# Tuning a minibinder against an HPr family protein

The target is an HPr family phosphocarrier protein from Eubacteriales. All structures and outcomes here are computed, with designs judged at the predicted interface, and none is measured.

Target: MYSVEISVNNATGLHARPAAQLVGKAQKFSSKLIIHYNGKQADIKSIISVLAAGIKSGSVVTLEAEGSDEVEAANAIKELIESFTD

Starting minibinder: SDDEDEKDIEKRILRNIRKEVKDLLKKIKKKKDDELNSDLLEKLARIVPELKEIVKDFKKDKDDDDDDDDIEMLKEIEKLLSEFEKVLKRRMSD

Computed backbone of the complex, before any changes:
């Protein structure tokens, strides 16, 4: 289990195209990837799960990764989310 | 190589949207009324416009040189989303 905090600073939050890009990236990794936000959990390999979570701009979320590539996956997802500039 | 990775990610995103919408539509059509509560239906109804926005965004990026498979997948996803919206409206009217 490896855990990181991620700042969602883009104007859209994890909706629309950022949400799709997140899901596409997450599916490249074998680890289980769960974002925790406001008492909700989102499996970030599922577009419906991410959209249902309603993660807004200005949020700080916790990503938990568990698997053989958990460190690489968590750091790559953190970098991706924090790179969104919409 | 980086350009190929970006194209692969886009195809992966489109395949995932198609699969999840198709699977969820199948589940909703099979569920009985007492297995679908109003909170679930309203959550799903909120998600459909977001999925439509994602598809619209991908369509704006397409040009004449894009792969025919990508264009056909976008058309299929649009058809699935239209059907999904119809099913949700029908079940929410019950």
């Amino acid at each position: 289990m490896y855990s990181v905090e991620i700042s969602v600073n883009n104007a859209t939050g994890l909706h629309a195209r950022p949400a799709a890009q997140l899901v596409g990236k997450a599916q490249k990794f074998s680890s289980k990837l769960i974002i925790h936000y406001n008492g909700k959990q989102a499996d970030i390999k599922s577009i419906i799960s991410v959209l249902a979570a309603g993660i807004k701009s200005g949020s700080v979320v916790t990503l938990e990764a568990e698997g053989s590539d958990e460190v690489e996956a968590a750091n790559a997802i953190k970098e991706l989310i924090e790179s969104f500039t919409d | 190589s980086d350009d190929e990775d970006e194209k692969d990610i886009e195809k992966r995103i489109l395949r995932n949207i198609r699969k999840e919408v198709k699977d969820l539509l199948k589940k909703i059509k099979k569920k009985k009324d007492d297995e679908l509560n109003s909170d679930l239906l309203e959550k799903l109804a909120r998600i459909v416009p977001e999925l439509k926005e994602i598809v619209k965004d991908f369509k704006k990026d397409k040009d004449d040189d894009d792969d025919d498979d990508d264009i056909e997948m976008l058309k299929e996803i649009e058809k699935l989303l239209s059907e999904f919206e119809k099913v949700l409206k029908r079940r929410m009217s019950d």

Two binder helices lie across the target. The first runs past target Ala20, Gly24, Gln27 and Lys28, and its Glu20 hydrogen-bonds to target Ser46 and the backbone of target Ile47 and Ile48. The second covers target Ala16, Ile47, Ile48, Leu51 and Ala52, with polar links to target His15 and Arg17. Changes always refer to binder residues.

## Round 1

Glu20Trp replaces the hydrogen-bonding glutamate, and Ile54Leu alters a residue touching target Ala16, Ala20 and Ile47. The variant is predicted to bind about as strongly as the start, which stays.

Trp20 touches only target Ile48, and Leu54 loses target Ala20. New polar contacts from binder Glu6 and Arg12 may offset the losses.

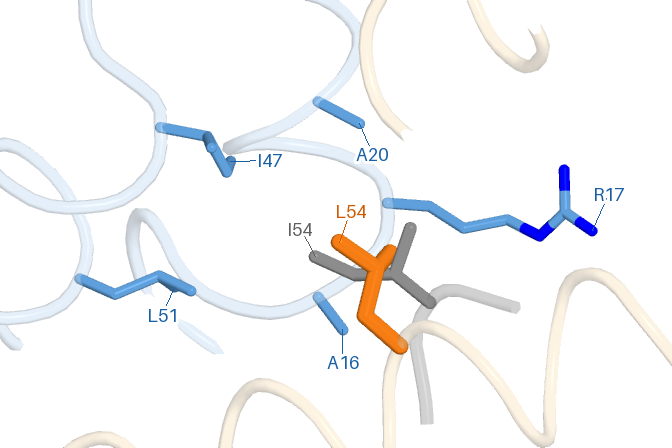
Ile54Leu near target Ala16, Ala20 and Ile47, with the old side chain gray, the new one orange and target residues blue. Only one of the repeated predictions is pictured each time, with dashes for its possible hydrogen bonds; a bond that most other predictions lack is treated as absent in the text.

## Round 2

Ile54Leu returns with Ile17Val, which shortens a residue grazing target Ile47. The changes seem to do little for predicted binding and are dropped.

Val17 still grazes that residue, and Leu54 again keeps target Ala16 and Ile47. Both swaps preserve aliphatic character, which may explain the tolerance.

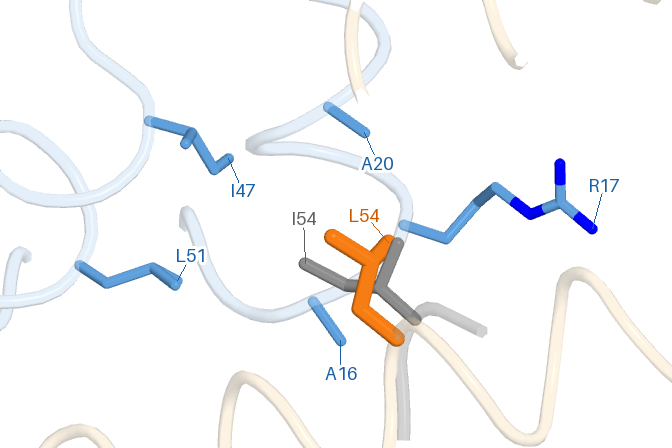
Ile54Leu beside target Ala16, Ala20 and Ile47.

## Round 3

Ile9Phe enlarges a residue just reaching target Lys28, while Ile47Val trims one against target Ile48, Leu51 and Ala52. The variant's predicted binding outperforms the best design so far, and both changes are kept.

Phe9 lies against target Gln21 and Gly24, and Val47 retains target Leu51 and Ala52. Glycine leaves an open surface that a ring could cover, though either change may be responsible.

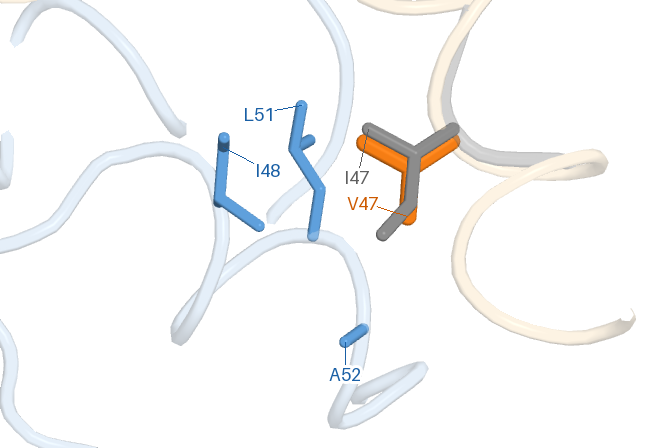
Ile47Val with target Ile48, Leu51 and Ala52.

## Round 4

Ile13Leu alters the contact with target Ala20 and Gly24. Glu50Thr replaces a residue that hydrogen-bonds to target His15 and touches target Leu51. This variant is expected to bind far less strongly and is discarded.

Leu13 trades target Gly24 for Val23. Thr50 touches target Ala16 and Leu51 but seems too short to reach the histidine, a plausible part of the cost.

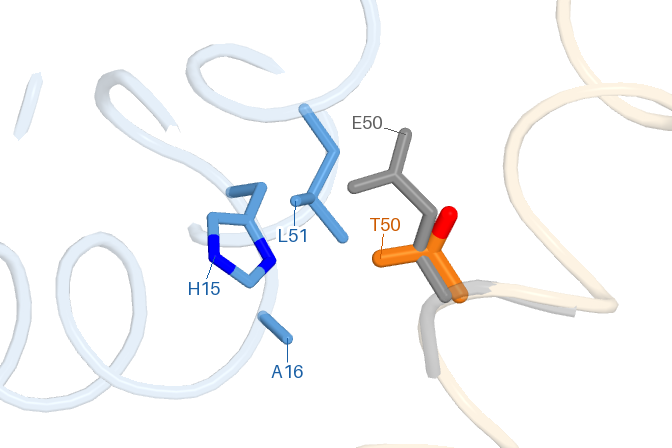
Glu50Thr among target His15, Ala16 and Leu51.

## Round 5

Ile54Phe puts a ring by target Ala16, Ala20 and Ile47, while Phe58Asn removes one from target Arg17. The pair seems to hurt predicted binding and is dropped.

Phe54 gains target Arg17 but leaves target Ile47, and Asn58 makes no lasting contact. Either loss of nonpolar packing could matter.

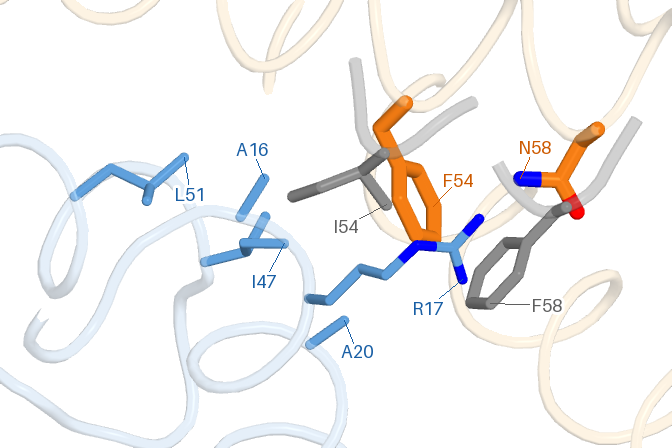
Ile54Phe and Phe58Asn around target Ala16, Arg17, Ala20 and Ile47.

## Round 6

Glu20Ile replaces the partner of target Ser46 and its neighboring backbone, and Ile54Met alters the contact with target Ala16, Ala20 and Ile47. Predicted binding falls far below the best design so far, which stays.

Met54 keeps those neighbors and adds target Leu51, but Ile20 loses contact altogether. The lost hydrogen bonds may contribute, although round 1 tolerated their absence with tryptophan still touching the target.

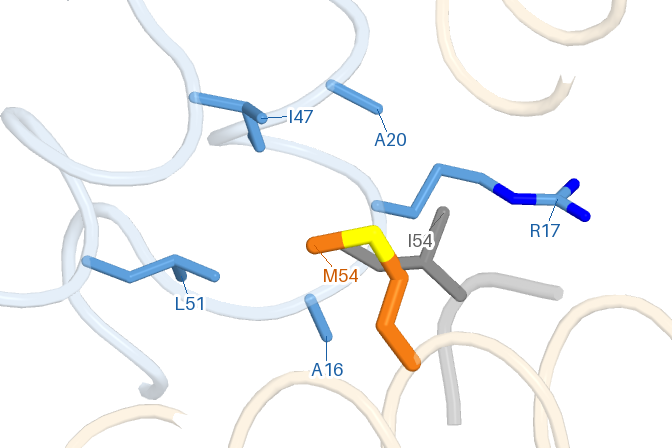
Ile54Met amid target Ala16, Ala20, Ile47 and Leu51.

## Round 7

Ala45Leu changes a residue with no regular target contact, and Asp61Glu lengthens one salt-bridged to target Arg17. The variant is predicted to bind more strongly, so both carry forward.

Glu61 keeps the bridge and Leu45 stays off the target, so the contacts offer no clear explanation. Glutamate's longer reach and leucine's preference for helices are both possibilities.

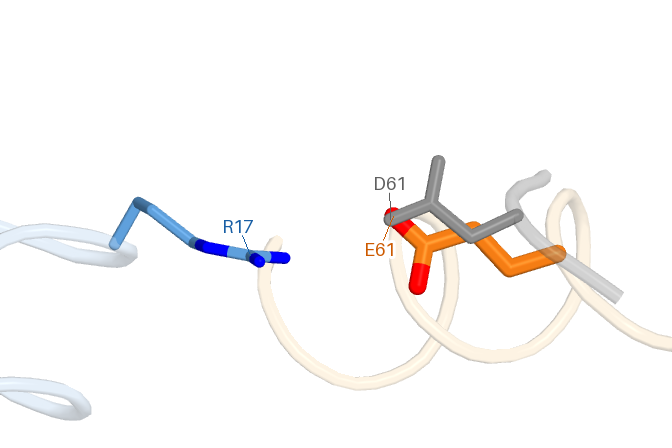
Asp61Glu beside target Arg17.

## Round 8

Glu6Tyr replaces a salt-bridge partner of target Arg17, and Phe9Ser removes the ring over target Ala20, Gln21 and Gly24. The changes seem to weaken modelled binding and are not kept.

Tyr6 finds no stable partner, and Ser9 only brushes target Lys28. Losing charge pairing and surface coverage together may explain the decline.

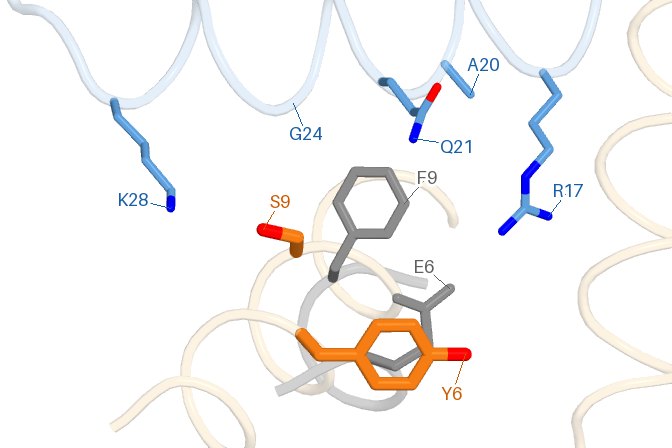
Phe9Ser and Glu6Tyr near target Arg17, Gln21, Gly24 and Lys28.

## Round 9

Leu51Trp enlarges a residue against target Ile48 and Leu51, and Ile54Phe enlarges one now against target Ala16 and Ile47. The variant's predicted binding badly underperforms the best design so far, which stays.

Trp51 touches target Ile47 and Leu51, while Phe54 again leaves target Ile47 and reaches Arg17. Two rings may overcrowd this patch despite being hydrophobic.

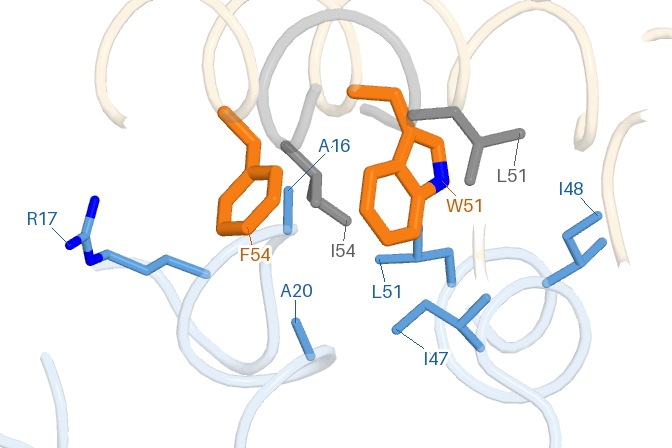
Ile54Phe and Leu51Trp with target Ala16, Arg17, Ile47 and Leu51.

## Round 10

Arg12His replaces a residue hydrogen-bonded to target Gln27 and the target Gly24 backbone, close to the like charge of target Lys28. Ile54Gln makes the contact with target Ala16 and Ile47 polar. The variant is predicted to bind much less strongly and is dropped.

His12 keeps only target Gln27. Gln54 hydrogen-bonds to the target Ala16 backbone but loses target Ile47, perhaps a poor exchange on a greasy surface.

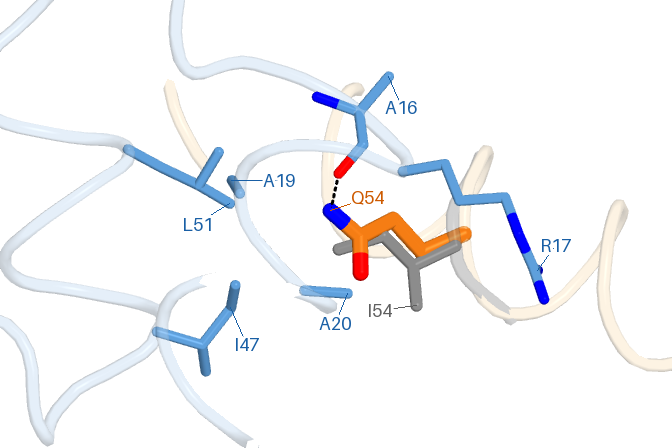
Ile54Gln near target Ala16, Ala20 and Ile47.

## Round 11

Ile54Trp alone replaces the residue against target Ala16 and Ile47. The change seems to hurt predicted binding, so isoleucine stays.

Like phenylalanine, Trp54 meets target Ala16, Arg17 and Ala20 but misses Ile47. Binder Glu50, Leu51 and Glu53 also lose contacts, suggesting that the bulk unsettles the helix's fit.

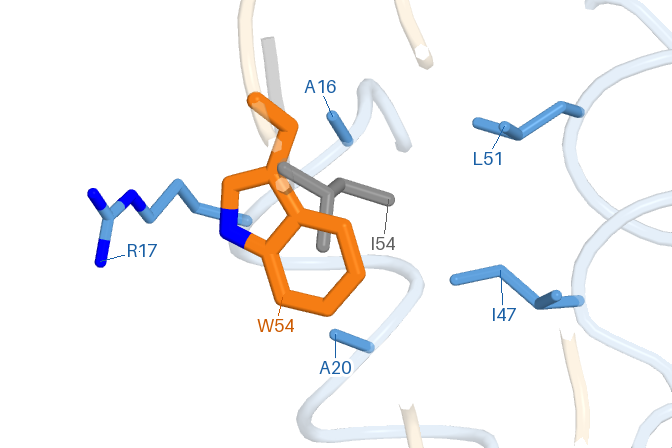
Ile54Trp beside target Ala16, Arg17 and Ala20.

## Round 12

Leu44Val shortens a residue grazing target Ile48, and Leu51Val shortens one against target Ile48 and Leu51. Modelled binding trails the best design so far, and neither is kept.

Val44 loses contact, and Val51 only skims target Leu51. Valine probably leaves gaps, and it also suits helices less well than leucine.

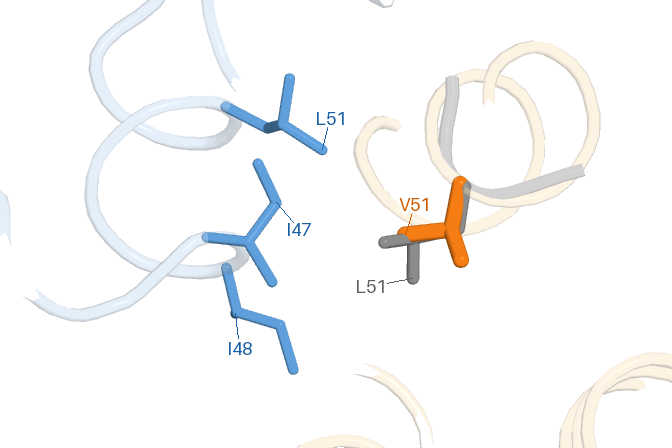
Leu51Val facing target Ile47, Ile48 and Leu51.

## Round 13

Asn16Ile replaces a residue hydrogen-bonded to target Gln27. The variant is expected to bind more strongly and becomes the best design so far.

Ile16 nestles against target Val23, Gln27 and Ile47. Extending the hydrophobic interface here appears to be worth more than the hydrogen bond, which water can also supply.

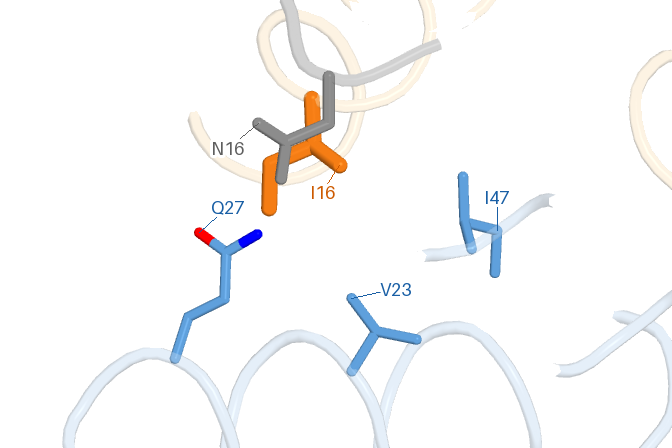
Asn16Ile among target Val23, Gln27 and Ile47.

## Round 14

Asp2Glu lengthens a loop residue salt-bridged to target Lys28, and Leu81Ile alters a third-helix residue with no steady target contact. The changes seem to leave predicted binding about level and are dropped.

Neither new residue holds a target contact. A bridge from a presumably mobile chain end may count for little.

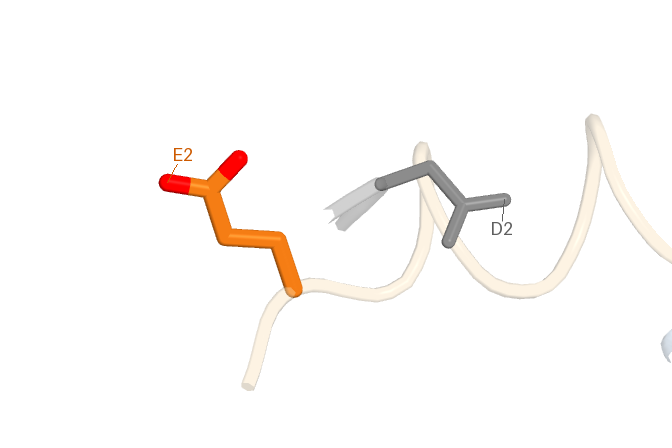
Asp2Glu, with the old binder laid onto the new pose and no target residue near enough to draw.

## Round 15

Glu50Phe replaces the hydrogen-bond partner of target His15, and Leu51Tyr enlarges a residue against target Ile47 and Leu51. The variant's predicted binding greatly underperforms the best design so far, which stays.

Phe50 touches only target Leu51, and Tyr51 meets target Ile47 and Ile48. The lost histidine bond echoes round 4 and the added bulk round 9, so either could contribute.

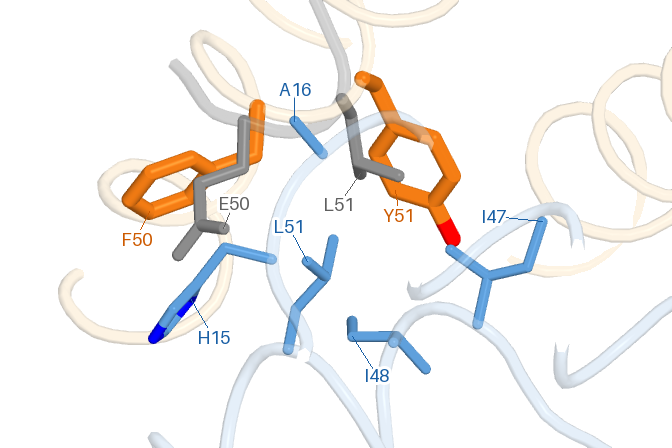
Glu50Phe and Leu51Tyr with target His15, Ile47, Ile48 and Leu51.

## Round 16

Phe9Leu replaces the ring now against target Gln21, and Val47Ala shrinks the contact with target Leu51 and Ala52. The variant is predicted to bind less strongly and is discarded.

Leu9 touches target Gly24 instead, and Ala47 loses target Ala52. The smaller pair may simply cover too little surface.

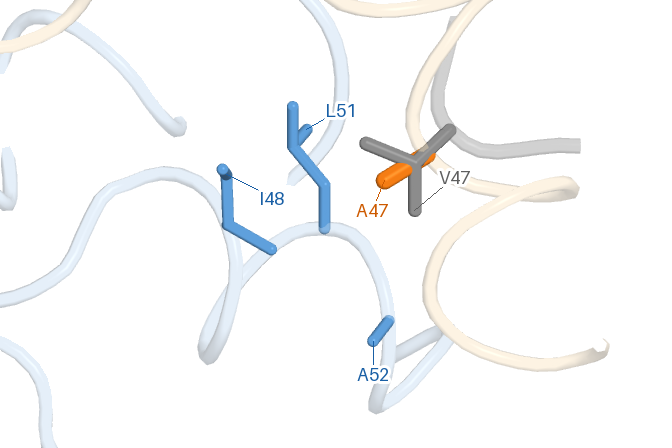
Val47Ala near target Ile48, Leu51 and Ala52.

## Round 17

Phe9Tyr adds a hydroxyl to the ring by target Gln21, and Glu20Arg reverses the charge facing target Ser46, Ile47 and Ile48. The changes seem to hurt predicted binding severely and are dropped.

Tyr9 touches target Gln21 and Gly24, while Arg20 retains only target Ile48. Backbone NH groups at the start of a helix suit an acceptor like glutamate, so arginine, a positive donor, is the likelier cause.

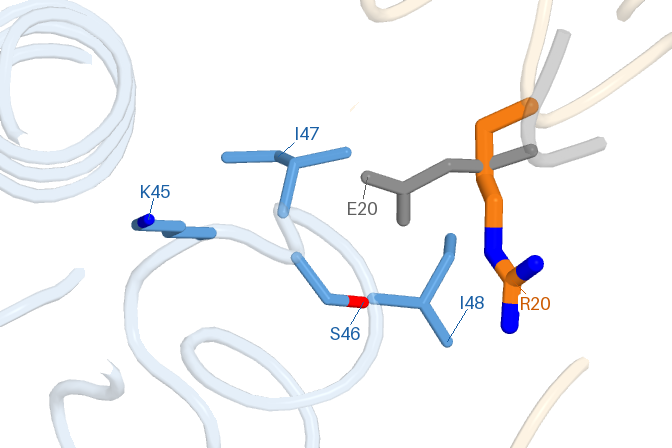
Glu20Arg facing target Lys45, Ser46, Ile47 and Ile48.

## Round 18

Lys43Leu replaces a residue touching target Ala52 near the like charge of target Lys40. Predicted binding parallels the best design so far, so lysine stays.

Leu43 keeps target Ala52. Any repulsion between the lysines was perhaps already softened by solvent.

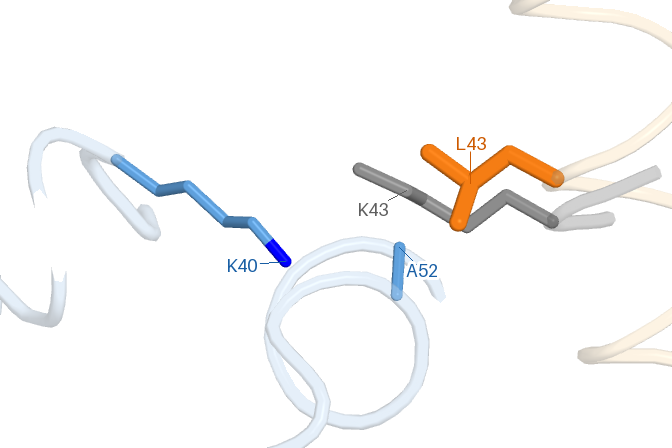
Lys43Leu near target Lys40 and Ala52.

## The final design

The overall best comes from round 13 and carries Ile9Phe, Asn16Ile, Ala45Leu, Ile47Val and Asp61Glu. Its modelled interface is confident, and its predicted binding is far better than the start's.

Final minibinder: SDDEDEKDFEKRILRIIRKEVKDLLKKIKKKKDDELNSDLLEKLLRVVPELKEIVKDFKKEKDDDDDDDDIEMLKEIEKLLSEFEKVLKRRMSD

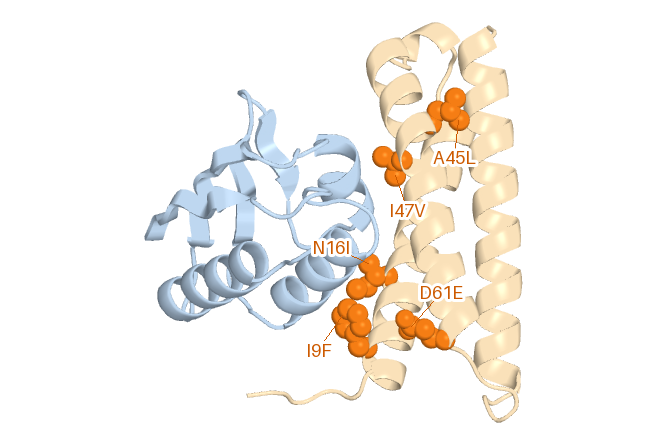
The final complex, with the target pale blue, the binder pale orange and side chains that differ from the start as orange spheres.

## What this target wants

The predictions favor medium aliphatic side chains over the target's hydrophobic patch: binder Ile16 against target Val23 and Ile47, binder Val47 against target Leu51 and Ala52, and binder Leu51 and Ile54 around target Ile47. Leucine appears tolerable at 54, and the favored designs carry phenylalanine at 9, by target Gln21.

Around that core, they favor keeping binder Glu20 at target Ser46 and the adjoining backbone, Glu50 at target His15, Arg12 by target Gly24, and acidic residues at 6 and 61 near target Arg17.

They disfavor rings at binder 51 and 54, glutamine at 54, arginine or isoleucine at 20, losing the histidine bond at 50, and smaller residues than those retained at 9, 47 and 51. Most of these lessons come from paired changes, and the firmest are the isolated ones: isoleucine over asparagine at 16, and isoleucine over tryptophan at 54.